The target is a CopG-family ribbon-helix-helix protein from Shewanella, possibly just one domain of it: MMKKAELLKTEHMVQQIWLKNQISKINFSTGKNFLNSEVALRAWDKLDSGLVIREADLEHYISVHLSEQGIKKLVTTLRVHKKRSGKDLLQVEITDASRRRLSQIAKISGKTKKEIIDYLILNADLSEFEPIE

The starting design is an 81-residue minibinder: MRVRLYMFRDEDDEVTAMVTVEGDISGLSRDELRERYDDALEARDVIVRILREFGVSDEDIRFFLRGLDRFIDELRRRLSS

In silico complex, binder last:
């Protein structure tokens, strides 16, 4: 079993997603995971620009703003993530090239973009994003 | 311009998400801004459909899209000037 300090240096994308979710609920259920909810929320608003946060900045945020209970919860989340072998995280890139290809398929097939998107979603290999048994 | 959807199942098997958008829009022509705007709206539609397929509520979807929506609003503002 990896030690807490080692786990917190891994899987920063998972940590960022987890933090964003905790912040979304900070006034309802997750406030106790932070030392000071109002301070943590304002600091998060400055840090969360809609981009992947730099690892050092994320680690600093965690060290300053998470309570002992919050750290314990984050570590549990990271341990479960490792046990799931990464199947609990899915990344989908929606690029200009993919959208251009979608337009080409629609034109050739005579189908609308909506129909093609629905087909791709139904047939995409999203099985990597499996629920826990 | 790069739009990404990250989906994560927590230890309770509940789905959460994050949407990121990257792209420098400074110095773009009006035609290029229009193209980015149309692309962002289409990316948004794809993301909504994926999230709904996994049972994410419309309230949560709006929250996850806040960053992309701010980006779309910025593009719209520049197209109006």

The site centers on the target's strand from L89 to T95. Helices flank it, presenting I17, N21 and R84 on one side and R99, I117 and I121 on the other. Nothing here was made or tested in a lab, so every structure and binding effect is a prediction. Each variant is built on the best design so far, the template, and compared with it.

What happens with V to A at position 46 and F to Y at position 54? In the binder's first helix, V46 rests on the target's I94 and I117, and F54 on L126 and F129. Predicted affinity is lower, and the variant has no reliable pose. Shrinking one side chain and adding a hydroxyl to the other may both weaken this greasy patch.

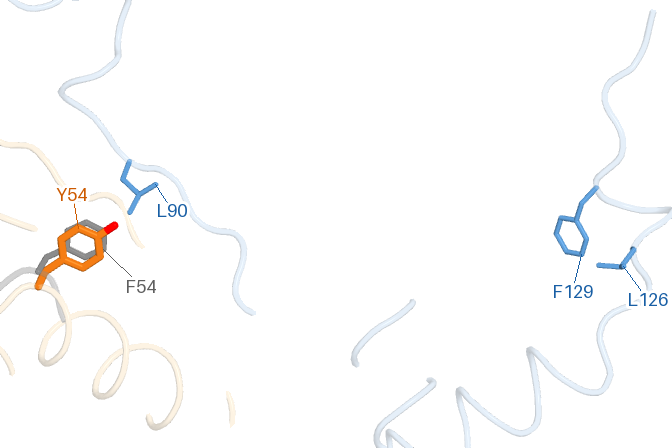
F to Y at position 54 near the target's L90, L126 and F129, with the old side chain gray, the new one orange and target residues blue. Here and below, any dashes link polar atoms that lie close in one sampled model; some don't hold up in repeat predictions, and the text doesn't count them.

How about L to I at position 5 and R to Y at position 9, both in the first strand? L5 pairs backbones with the target's V92, while R9 does so with D88 and also contacts R84, F129 and P131. The predicted loss is large. With no dependable pose, it is unclear which swap matters.

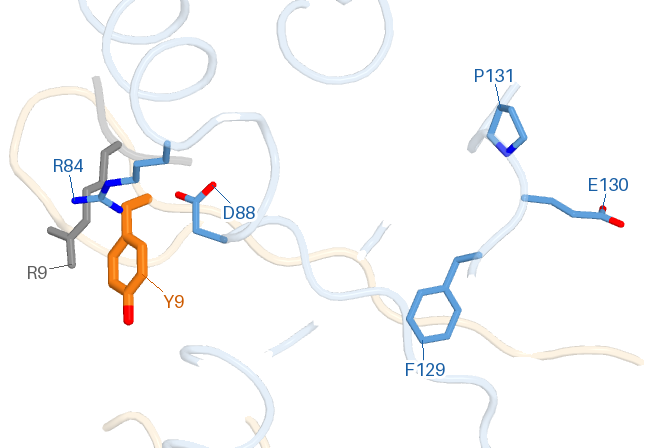
R to Y at position 9, with the target's R84, D88, F129 and P131.

What comes of L to M at position 5 and D to L at position 13? L5 is the strand partner of the target's V92, and D13, in the second strand, grazes R84, P131 and I132. Predicted affinity falls sharply and the pose is uncertain. Leucine's shape may help support the strand, though neither swap at position 5 is tried alone.

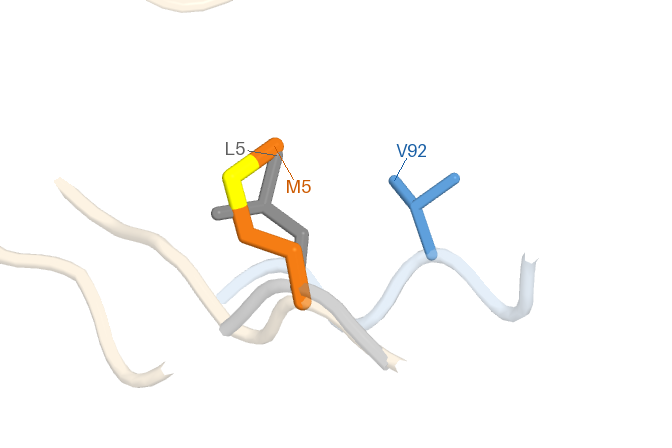
L to M at position 5, overlaid on the template's pose beside the target's V92.

How does the design take D to V at position 10 and R to H at position 36? D10 ends the first strand, its backbone hydrogen-bonded to the target's R84. R36, in the first helix, has no lasting target contact. A large predicted loss follows, without a trustworthy pose. Aspartate might shape the adjoining turn and so position that bond.

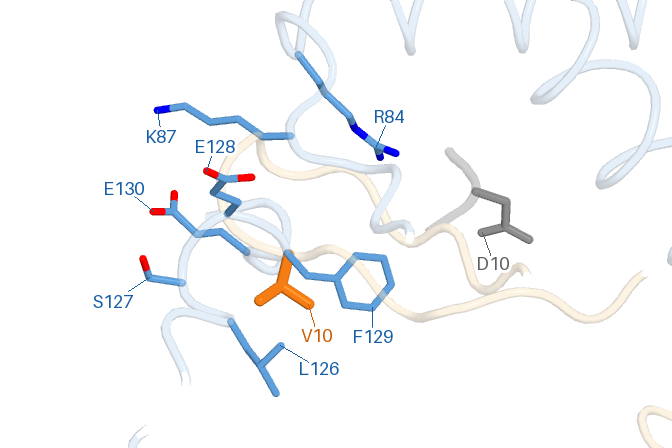
D to V at position 10, overlaid on the template's pose near the target's R84, K87 and F129.

And D to I at position 10 with D to Y at position 39? D10 bonds to the target's R84, while D39, in the first helix, forms a salt bridge with R99 but lies near the like-charged D96. Predicted affinity is far lower, and no clear pose emerges. Replacing D10 could explain this without implicating the tyrosine.

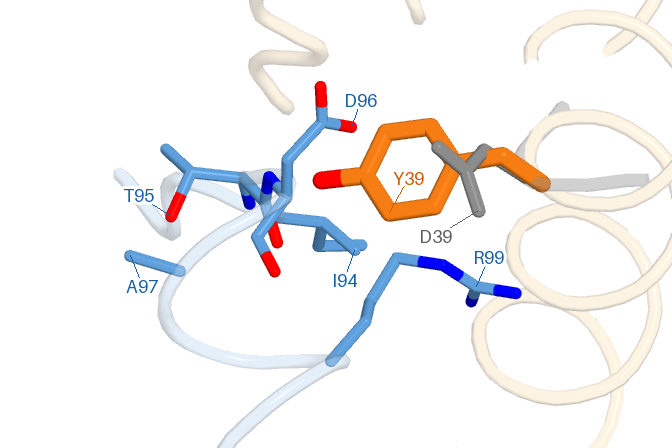
D to Y at position 39, overlaid on the template's pose by the target's T95, D96 and R99.

What do Y to W at position 6 and M to A at position 18 do? These strand residues both lie against the target's M13 and I17, with Y6 also reaching Q91, and M18 reaching Q16 and K20. Predicted affinity is essentially unchanged, so the template stays. W6 keeps tyrosine's partners, A18 only brushes I17 and K20, and the binder's T20 picks up the target's V52. The larger ring may offset the smaller neighbor.

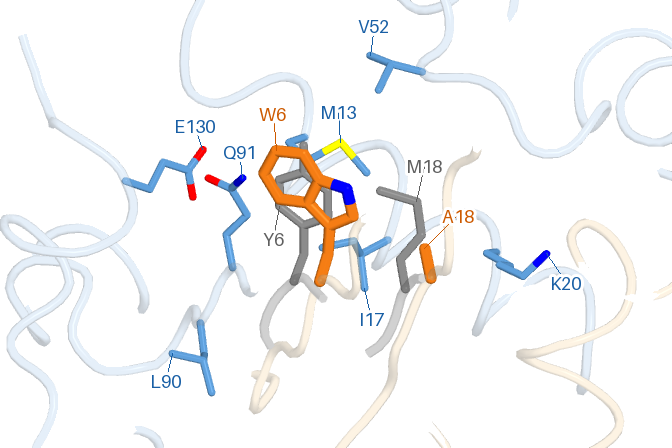
Y to W at position 6 and M to A at position 18, with the target's M13, I17, K20 and Q91.

Where do R to E at position 2 and F to A at position 8 lead? In the first strand, R2 makes a salt bridge with the target's E93, and F8 nestles among V14, I17, T77, D88 and L89. The result is a large predicted loss with no settled pose. Glutamate would face a like charge, and alanine would probably leave the ring's pocket empty.

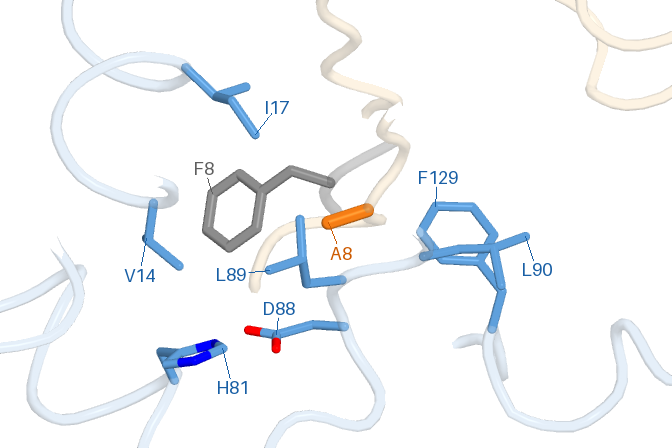
F to A at position 8, overlaid on the template's pose among the target's V14, I17 and L89.

What about R to S at position 4 and D to K at position 13? The binder's R4 also pairs with the target's E93, and D13 lightly touches R84, P131 and I132. Predicted affinity drops, and the pose is unreliable. Serine cannot make the salt bridge, and lysine may be unwelcome near R84.

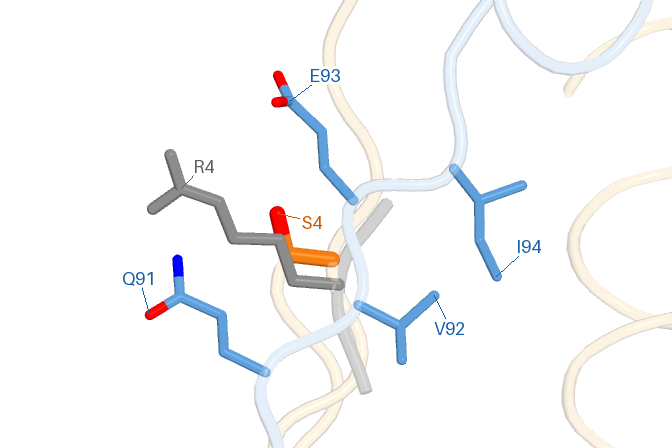
R to S at position 4, beside the target's Q91, V92 and E93.

How do M to I at position 7 and E to N at position 14 fare? M7 pairs backbones with the target's L90 and leans on L90 and F129, while E14, in the second strand, just reaches K25. Predicted affinity is higher, and this becomes the template. I7 keeps L90 but loses F129, and N14 has no lasting contact. Elsewhere, the binder's V3, E11 and F54 gain contacts with I94, T76 and L90, respectively. Isoleucine's preference for strands may help, though the two swaps cannot be separated.

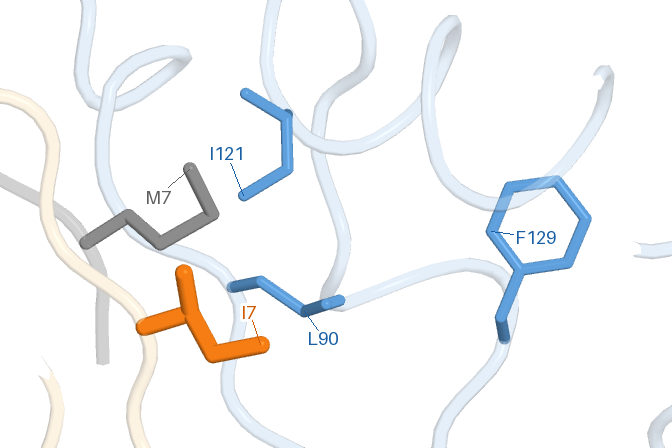
M to I at position 7, with the target's L90, I121 and F129.

What follows from Y to P at position 6 and I to D at position 7? Y6 covers the target's M13, I17, L89 and Q91, and I7 holds L90. Predicted affinity is much lower, with no credible pose. Proline lacks a backbone NH and tends to break sheets, while aspartate would put a charge against leucine.

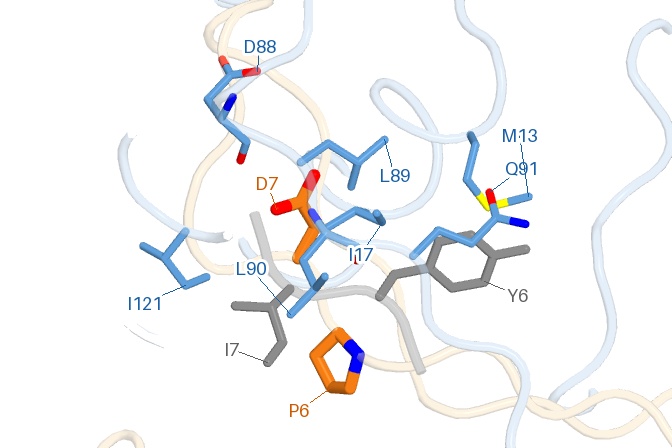
Y to P at position 6 and I to D at position 7, overlaid on the template's pose near the target's I17, L89 and L90.

What is the effect of F to M at position 8 and N to E at position 14? F8 occupies its pocket by the target's V14, I17 and L89, and N14 makes no regular contact. This is a predicted loss. M8 retains those three partners but gives up T77 and D88, and the restored E14 grazes K25. A flexible chain probably fills the pocket less well than a ring, though undoing the earlier swap at position 14 may contribute.

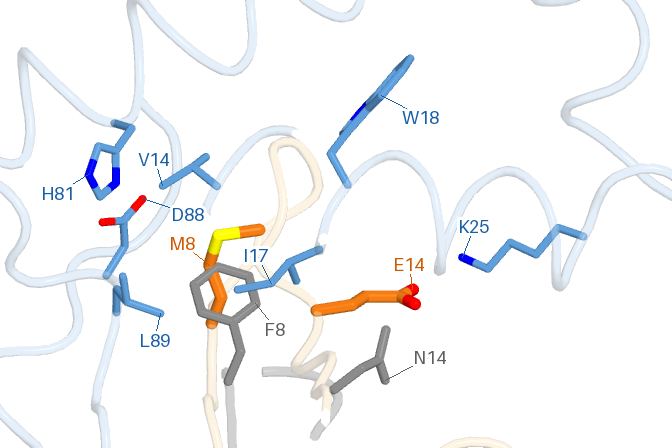
F to M at position 8 and N to E at position 14, with the target's V14, I17, K25 and L89.

What changes with T to M at position 16 and F to Y at position 64? T16, in the second strand, touches the target's N21, while F64, in the second helix, has no consistent target contact. The pair brings a predicted gain and is carried forward. M16 reaches I17 as well as N21, Y64 skims K20 and N21, and the binder's F8 adds H81. Fuller coverage of this target helix is a plausible reason, with either swap contributing.

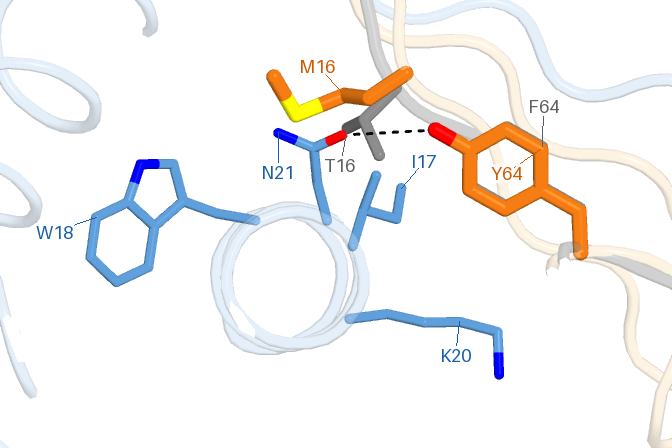
T to M at position 16 and F to Y at position 64, with the old binder overlaid on the new pose by the target's I17, K20 and N21.

How about R to K at position 2 and D to K at position 10? In this template R2 only brushes the target's E93, and D10 still bonds to R84. Predicted affinity plunges, leaving no dependable pose. Since position 2 keeps its charge, suspicion falls on replacing D10.

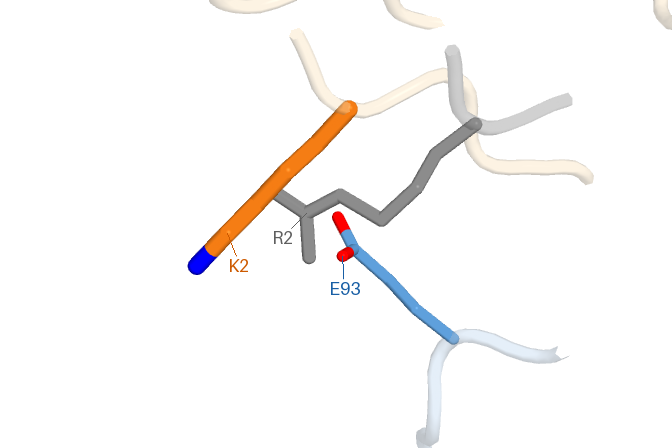
R to K at position 2, beside the target's E93.

What do D to S at position 12 and E to Q at position 42 bring? D12, in the loop between strands, has a salt bridge to the target's K73. E42, in the first helix, has one to K113 and rests on R99. Predicted affinity holds about level, and the template is kept. Both bridges disappear, as does the one from the binder's E11 to K73, and Q42 makes only glancing contacts. These bridges apparently add little.

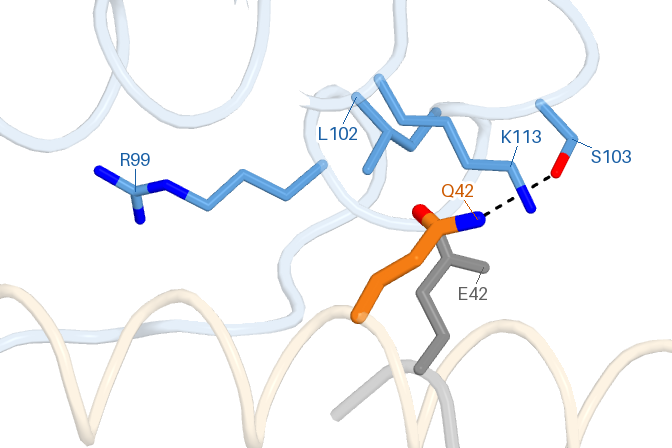
E to Q at position 42, with the target's R99, L102 and K113.

And D to T at position 39 with E to S at position 42? Both old residues contact the target's R99, with D39 close to D96 and E42 bridging to K113. Predicted affinity rises, making this the template. T39 hydrogen-bonds to D96 and R99 and touches T95, while S42 scarcely meets R99. The binder's M1 gains backbone bonds with D96. Removing negative charge near D96 may let this end settle closer, although neither swap is isolated.

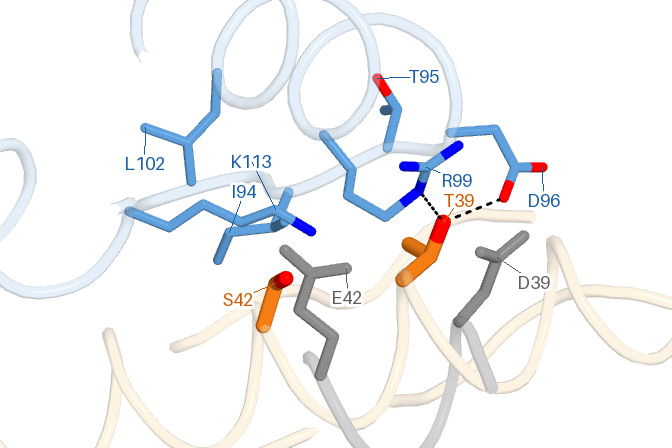
D to T at position 39 and E to S at position 42, with the target's T95, D96, R99 and K113.

What happens with F to H at position 8 and D to E at position 10? F8's pocket on the target now includes H81, and D10 retains its backbone bond to R84. The predicted loss is large and the pose uncertain. Histidine may be too polar for the pocket, and glutamate, despite its matching charge, may not support the turn.

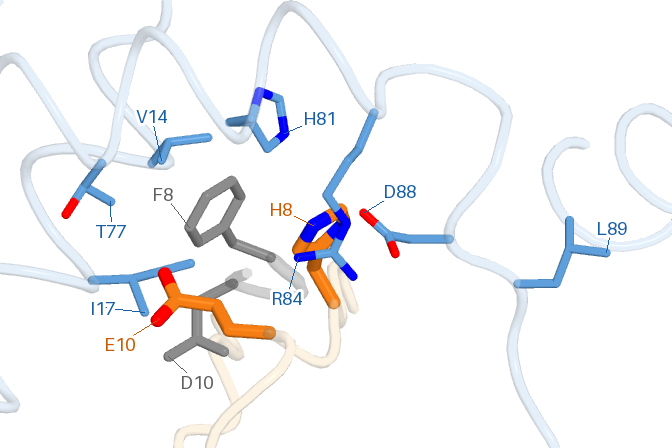
F to H at position 8 and D to E at position 10, with the target's V14, I17, H81 and R84.

The best design carries I7, N14, M16, T39, S42 and Y64. Its modelled interface is confident, and its predicted affinity is far higher than at the start.

Its sequence is: MRVRLYIFRDEDDNVMAMVTVEGDISGLSRDELRERYDTALSARDVIVRILREFGVSDEDIRFYLRGLDRFIDELRRRLSS

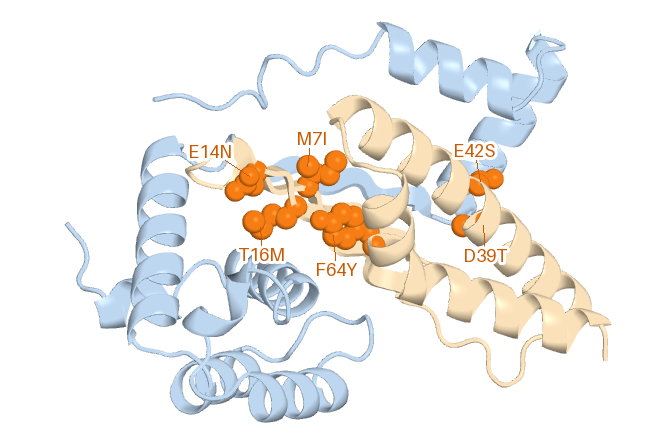
The final complex, with the target pale blue, the binder pale orange and side chains that differ from the start as orange spheres.

The predictions favor a binder that extends the target's sheet, pairing backbones from D88 to D96. On that binder strand they favor arginines at positions 2 and 4 facing E93, leucine at 5, an aromatic at 6, isoleucine at 7, and phenylalanine at 8 in the pocket by V14, I17 and L89. Aspartate at 10 looks worth keeping, since every variant replacing it brings a large predicted loss, though always alongside another swap.

Around the strand, they favor methionine at binder position 16 against the target's I17, a small neutral hydrogen-bonding side chain at 39 between D96 and R99, and hydrophobic residues at 46 and 54 over I117, L90 and L126. The salt bridges to K73 and K113 appear optional. The changes to avoid, on these predictions, are proline in the pairing strand, a charge against L90, an acid facing E93, and a smaller or more polar residue in the phenylalanine pocket.